# Fitting a helical minibinder to a PilZ domain-containing protein

The chemical problem at this site is that it combines very different surfaces. The target, a PilZ domain-containing protein from Myxococcota, presents a helix on which glycine and alanines lie alongside a bulky tryptophan, while the neighboring loops carry charged and polar side chains. A binder has to follow that uneven shape and compensate for the water it strips from any polar groups it covers.

Target sequence: MSEEQSRPGAERRQQERFELVVQVGLTHDRQSETLTVINISAGGVLLRNDRNVEFETGELIRIQFDVPELAPKFLIEAKVIRVVAPTTKAALLAAMWKSRDAEAGAALAQLLWTLSTRR

Starting minibinder, 90 residues: MSRKEELYIDLLEIILELLGEGINGKVAFIIVALFREIQKKFKEFIKESGDDNSERVKKFEKFTRKVKEKLKRIERENEEEEREERERRQ

This is the structural model for those sequences.
């Protein structure tokens, strides 16, 4: 019988982020947009909202990653956790991954691994 | 301290979640390959740092054992399935 207690929330907030500057397709509210990734981690992604599309905190979005040099393409659902508006430029969008499909999870893990090994 | 160690642990956590959800052979192949690379890099890190008793090393070894247990279970299930198929064909 195990008495171990996990601390999942605190660990996720300190995850390593990797720079990744690529465009991704995003679907929200039945519309498709193109946003730019700024960085990515095991728990989520930071996006630049180049077209100032309106997002709400708590909103579910679906993001298509297609970076064949680094990992198989995948589609992953994320929850918007923060909308950040810089003073004079495009807004930033922070989102947290939602567990979905094993293929997407494996591709995400491979992407992070590839990024970590390239320095 | 080291962000690479944090990543390796995070990746093992993802792998554990995927293994808990019944996976196909394509996904299993990717997971096994990734698991091997993570193990190799973590061992190299331990050699270079000389610190084999940190809290993070213990956590990594714990997740490693869990991943190995799940992979062995999947392997046993595959062997049982193959045995049943052979018996049907006789």

All structures and binding effects here are computed rather than measured, so they may be mistaken.

At the start, binder helices 1 and 2 lie against the target helix. Binder L18 and V27 sit near target A102, while binder Y8, L11, L34, E37, I38 and K41 gather around target W113. Each variant is built from the best design so far, called the reference, and compared with it.

## I30Y/L34F

Both substitutions put aromatic rings on binder helix 2, where I30 grazes target A106 and Q110, and L34 rests against target A109 and W113. This binder is predicted to bind more weakly than the reference. No reliable pose emerges, so there are no new contacts to inspect. The rings may be too bulky for the space between the helices, but neither can be blamed individually.

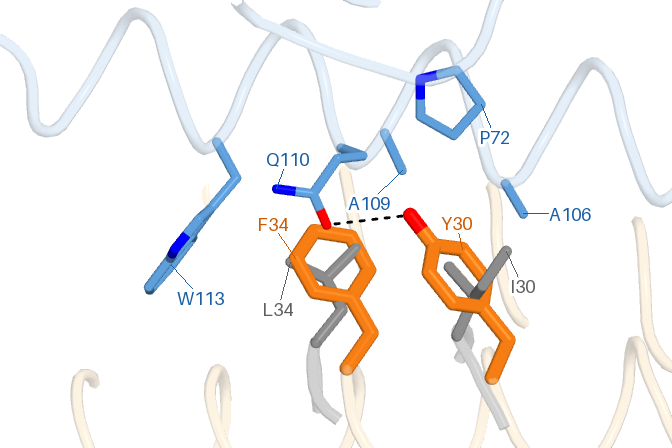
I30Y/L34F near target A106, A109, Q110 and W113, with old side chains in gray, new ones in orange and target residues in blue. Dashes in these pictures mark polar contacts in a single prediction; the description keeps to bonds found in a majority of the models.

## R3Y

Binder R3, early in helix 1, lies against target E16. Replacing it with tyrosine gives a predicted hit comparable to the reference, and the substitution is not kept. The tyrosine touches E16 too, suggesting that this contact does not depend on a positive charge.

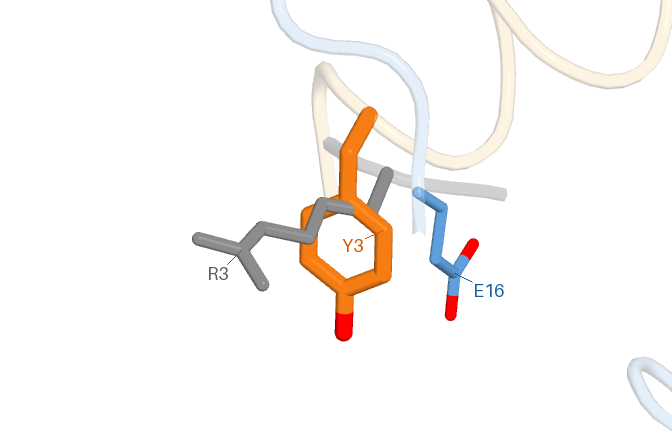
R3Y beside target E16.

## E21Q

Binder E21, in the loop after helix 1, only brushes target R100. With glutamine here, the computed binding call is greatly improved, and this variant becomes the reference.

Q21 hydrogen-bonds to the backbone of target R100 and A102. Glutamine has about the same reach as glutamate, but its amide can donate hydrogen bonds to backbone carbonyls, which a carboxylate cannot. That probably explains the gain. Elsewhere, binder K59 now lies close to the similarly charged target R13.

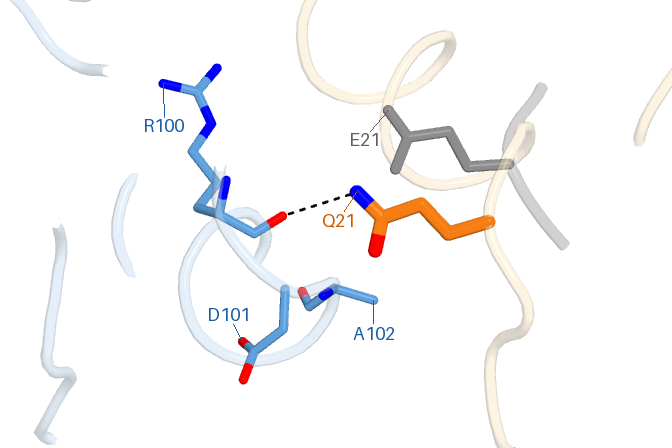
E21Q with target R100, D101 and A102.

## Y8L/E82A

Binder Y8 on helix 1 leans against target W113, while E82 on helix 3 has no lasting target contact. With Y8L/E82A, the binder is expected to bind less tightly.

L8 still touches W113 and A82 makes no steady contact, but binder K4 loses its hydrogen bond to the target S116 backbone, and binder D10 its salt bridge to target R13. Leucine may seat helix 1 less well than a broad ring does, although E82A could contribute.

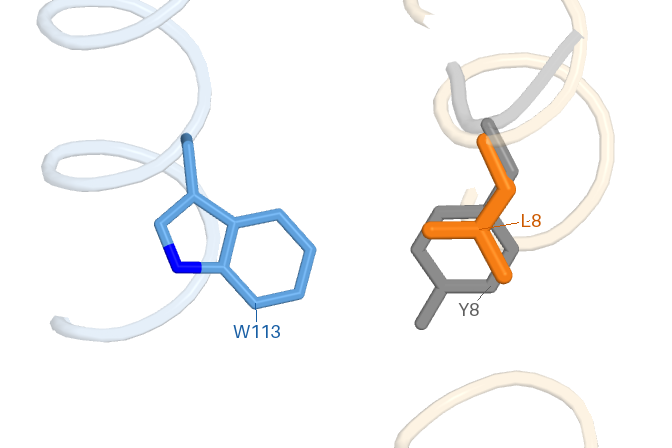
Y8L next to target W113.

## E5L/K59E

Binder E5 on helix 1 has no steady partner on the target, and K59 on helix 3 sits near target R13. The double variant is predicted to bind more strongly than the reference, so both substitutions are carried forward alongside E21Q.

E59 forms a salt bridge with R13, while L5 stays out of contact. Binder I9 also meets R13, and binder E6 and R56 hydrogen-bond to the backbone of target Q14 and R12, respectively. Turning repulsion into attraction is the likeliest explanation, though K59E is not tested alone.

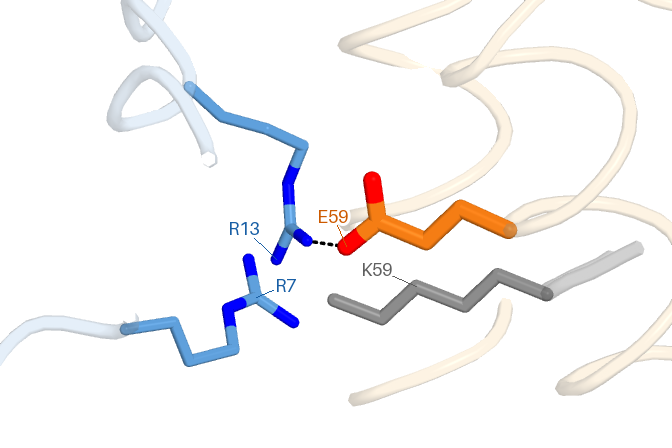
K59E with target R7 and R13.

## E37Q

Binder E37 on helix 2 lies against target W113. Its amide counterpart is modelled as a comparable hit, leaving the reference as it is. Q37 keeps the contact and adds a hydrogen bond to W113. Such a bond may gain little if it merely replaces one to water.

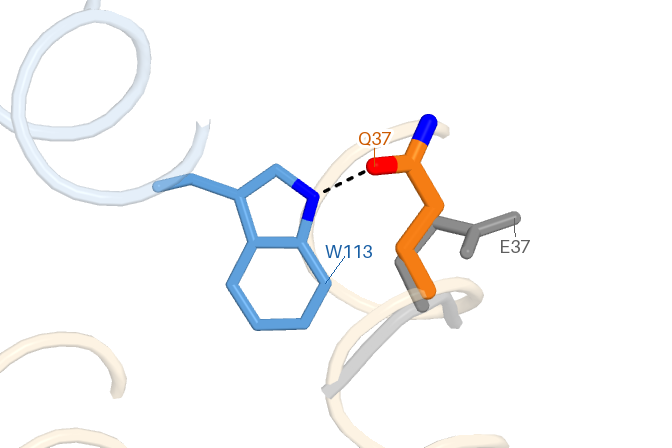
E37Q beside target W113.

## I14D/V27H

Binder I14 on helix 1 lightly contacts target A42, R100, G105 and A109, and V27 on helix 2 rests on target A102 and E103. For this pair, the computed binding call is greatly weakened, and the complex cannot be placed with confidence. Burying aspartate against a largely nonpolar patch would be costly, and histidine may fit poorly in valine's place. Either could be responsible.

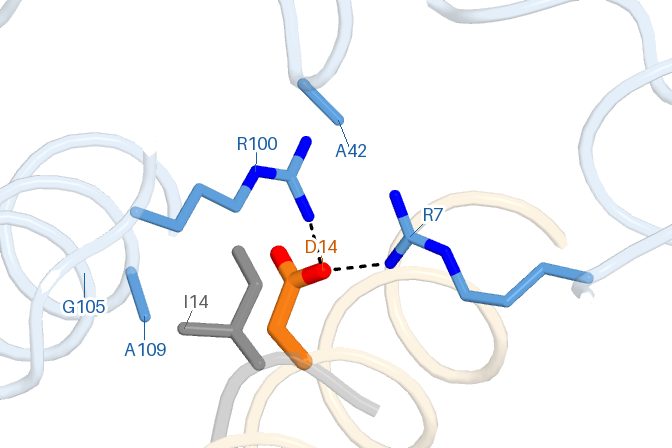
I14D among target A42, R100, G105 and A109.

## K4R

In the current reference, binder K4 on helix 1 only skims target E16 and S116. With K4R, the binder is expected to bind about as tightly, and lysine stays.

R4 forms a salt bridge with E16 and lies against S116, hydrogen-bonding to its backbone. Meanwhile, binder R56 loses its bond to the target R12 backbone. That loss, or the cost of ordering a flexible side chain, may offset the gains.

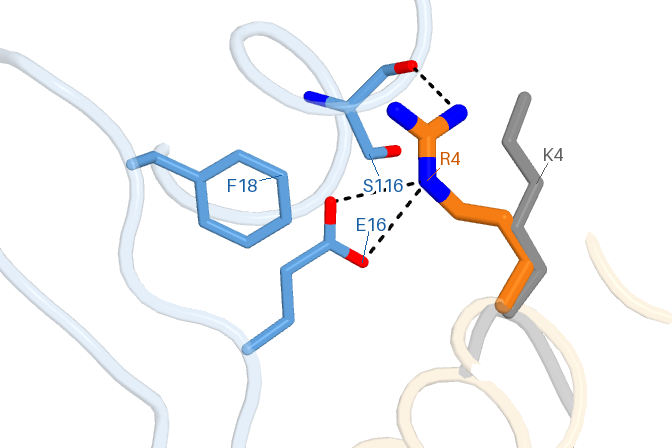
K4R with target E16, F18 and S116.

## R3E/Q21I

Binder R3 touches target E16, and the loop residue Q21 bonds to the backbone of target R100 and A102. With both replaced, the binder is predicted to bind more weakly than the reference.

E3 puts a negative charge near E16, and I21 touches A102 with a side chain that cannot hydrogen-bond. Binder E6 gains a salt bridge to target R13, but binder E6 and R56 both lose their bonds to the target backbone. Repulsion and the missing amide are each plausible causes.

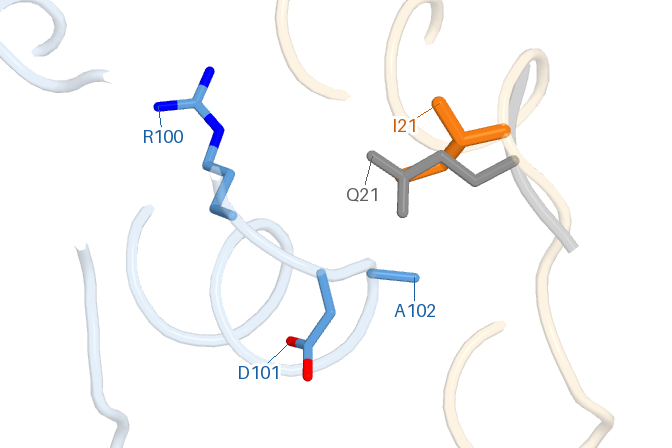
Q21I near target R100, D101 and A102.

## E17Y/L34I

Binder E17 on helix 1 forms a salt bridge with target R100, and L34 contacts target A109 and W113. This variant is a much weaker predicted hit than the reference.

Y17 hardly reaches R100, and I34 contacts target A109 and Q110 while leaving W113. Binder E6, I9 and Q21 also lose interactions. Both the broken salt bridge and the altered branching at position 34 could loosen the wider interface.

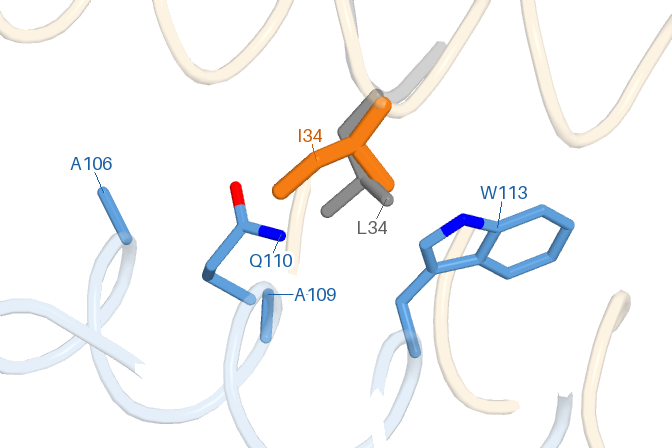
L34I with target A106, A109, Q110 and W113.

## E17G/L18D

These are neighbors on binder helix 1: E17 pairs with target R100, and L18 covers target A102, G105 and A106. Computed binding is greatly weakened relative to the reference.

G17 has no lasting contact. D18 takes over the R100 salt bridge, touches A102 and G105, and bonds to the A106 backbone, while binder E6 and R56 lose their bonds to the target backbone. The new interactions may not repay the cost of burying a carboxylate, and glycine may also destabilize the helix.

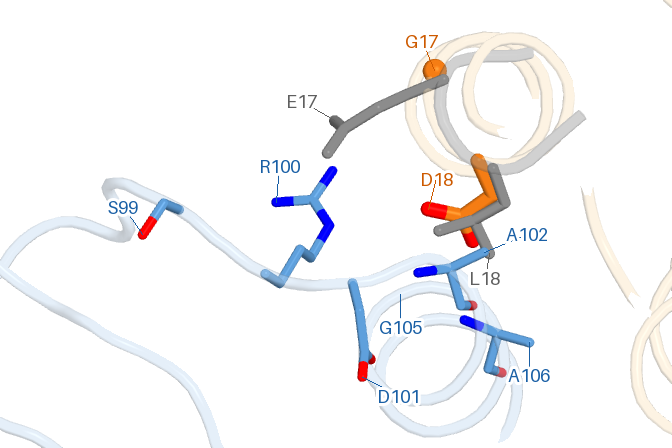
E17G/L18D near target R100, A102, G105 and A106.

## Y8K

Here lysine replaces the binder tyrosine that rests against target W113. With Y8K, the binder is expected to bind far less tightly. No dependable pose results, but this single substitution ties the loss to position 8. A flexible, charged side chain is probably a poor replacement for a ring in the nonpolar cluster around W113.

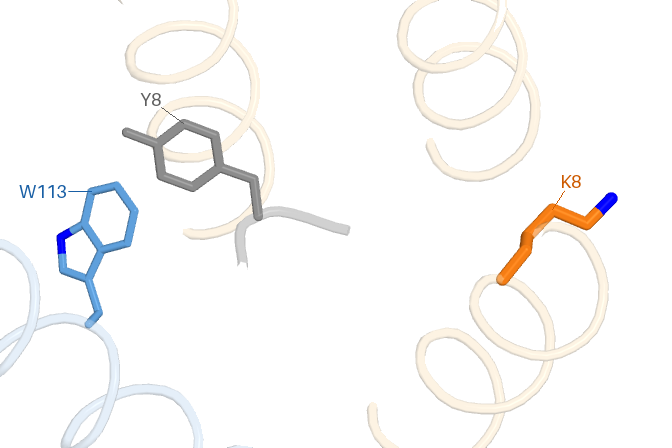
Y8K beside target W113, with the variant laid onto the earlier design's pose.

## D10K/E17Q

On binder helix 1, D10 forms a salt bridge with target R13 and touches target A42, while E17 pairs with target R100. This binder is predicted to bind much more weakly than the reference.

K10 still touches A42, but both salt bridges disappear and the pose shifts. Binder I9 and E13 lose their interactions with R13 as well. The acidic side chains of helix 1 seem to help position it between the target arginines, though the two effects cannot be separated.

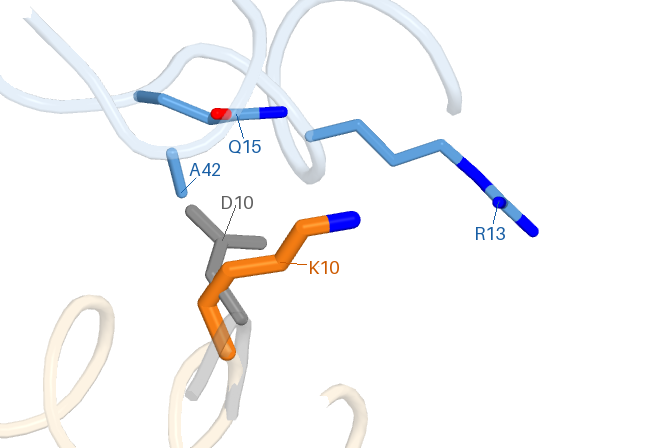
D10K with target R13, Q15 and A42.

## L11K/K41S

Binder L11 on helix 1 nestles among target A109, L112 and W113, and K41 on helix 2 flanks W113. The variant is modelled as a far weaker hit, with no trustworthy pose. A charge in leucine's nonpolar niche is the likely problem, although shortening K41 may also uncover part of the tryptophan.

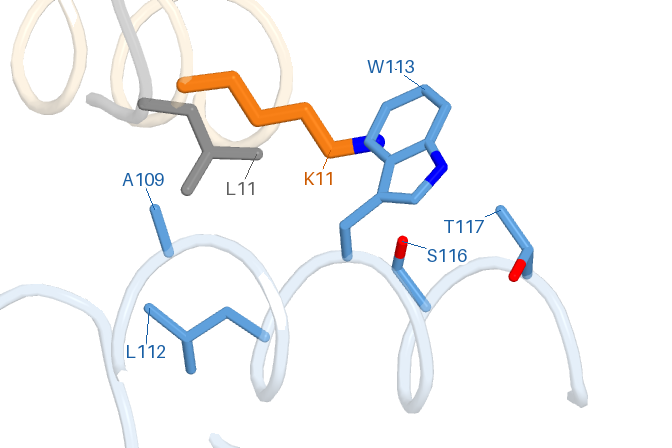
L11K near target A109, L112 and W113, with the variant laid onto the earlier design's pose.

## I23T

Binder I23, in the same loop as Q21, makes only glancing contact with target A102. With threonine, the computed binding call is weakened. T23 grazes A102 much as before, but binder Q21 loses its bond to the A102 backbone. Isoleucine may therefore act indirectly, holding the loop in a shape that suits Q21.

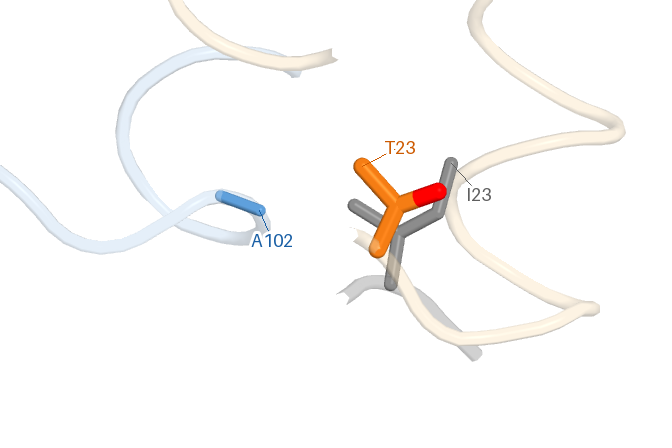
I23T beside target A102.

## E17W/K62Y

Binder E17 pairs with target R100, whereas K62 on helix 3 has no steady target contact. With E17W/K62Y, the binder is expected to bind far less tightly.

W17 lies against R100 and Y62 reaches target R7 and P8, but the salt bridge is gone, along with the bonds from binder Q21 and E6 to the target backbone. Every variant that replaces E17 fares much worse, which points to its charge, although each also carries another substitution.

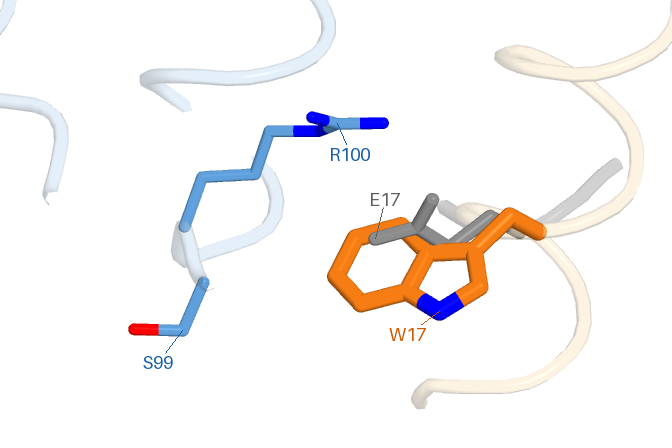
E17W with target S99 and R100.

## Y8A

This substitution trims binder Y8, a partner of target W113, to a methyl group. The binder is predicted to bind more weakly than the reference. A8 makes no steady contact, and binder E6 and R56 lose interactions with the target loop spanning R12 to Q14. Together with the leucine and lysine variants, this suggests that losing the ring is costly and adding a positive charge more so.

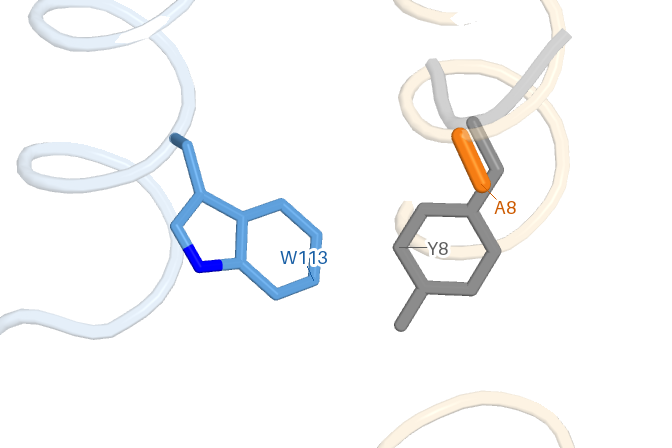
Y8A next to target W113.

## K62R

Binder K62 on helix 3 has no regular partner on the target. The arginine variant is a comparable predicted hit and is not kept. R62 makes no lasting contact either, consistent with a charge-preserving swap outside the interface.

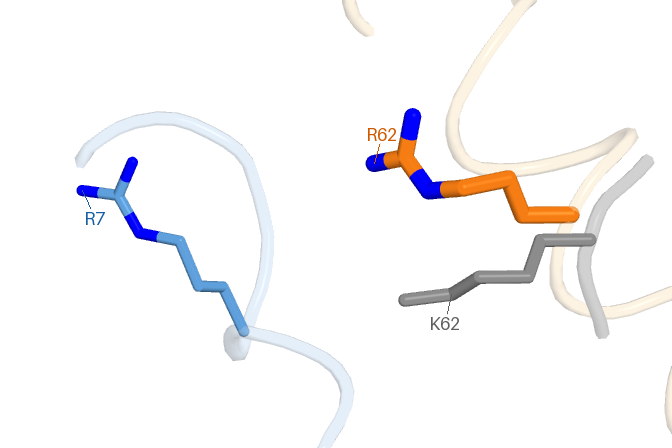
K62R with target R7.

## L18V

Binder L18, near the end of helix 1, covers target A102, G105 and A106. With valine, the computed binding call is improved, and this variant becomes the reference.

V18 keeps A102 and G105, while binder I30 now rests on A106. Binder I14 settles against G105, and E17 lies along target R100. Because glycine and alanine make a nearly flat surface, a shorter nonpolar side chain may let its neighbors approach more closely.

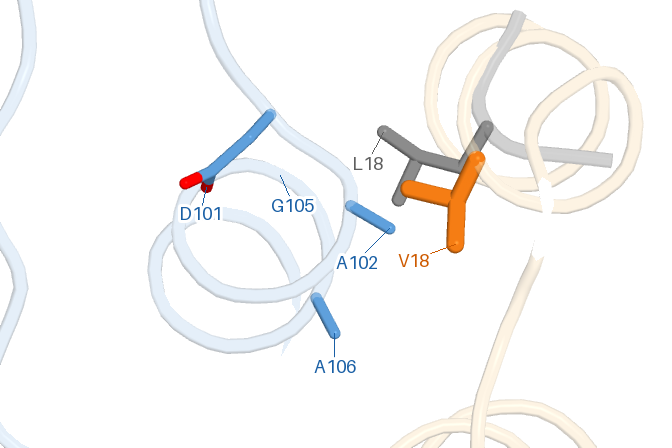
L18V with target D101, A102, G105 and A106.

## The resulting design: E5L/L18V/E21Q/K59E

The best design overall: MSRKLELYIDLLEIILEVLGQGINGKVAFIIVALFREIQKKFKEFIKESGDDNSERVKEFEKFTRKVKEKLKRIERENEEEEREERERRQ

It is predicted to bind far better than the starting minibinder, and its interface is modelled with confidence.

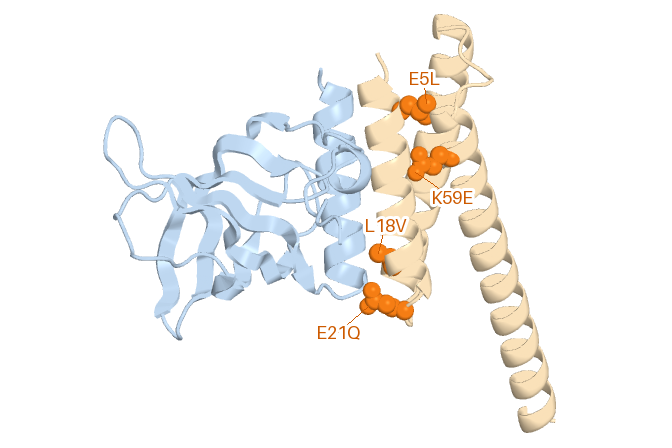
The whole final complex, with the target in pale blue, the binder in pale orange and side chains that differ from the start as orange spheres.

## What this target wants from a binder

The predictions favor a largely nonpolar cradle for target W113, with tyrosine at binder position 8 and leucines at 11 and 34, flanked by E37, I38 and K41. Over target A102, G105 and A106, they favor a compact valine at binder position 18, with I14, V27, I30 and I31 around it. In the adjoining binder loop, they favor glutamine at 21 to hydrogen-bond to the target backbone, apparently supported by I23.

Opposite the target arginines, the predictions favor acids: binder D10, E13 and E59 for R13, and binder E17 for R100. Single substitutions support the preferences at 8, 18, 21 and 23, while the rest are inferred from paired substitutions or modelled contacts.

The changes to avoid, on this evidence, are charges at binder positions 8, 11, 14 and 18, aromatic rings at 30 and 34 together, and loss of the acids at 10 and 17. Conservative swaps at 4, 37 and 62 leave predicted binding about the same, even where they add a hydrogen bond or salt bridge.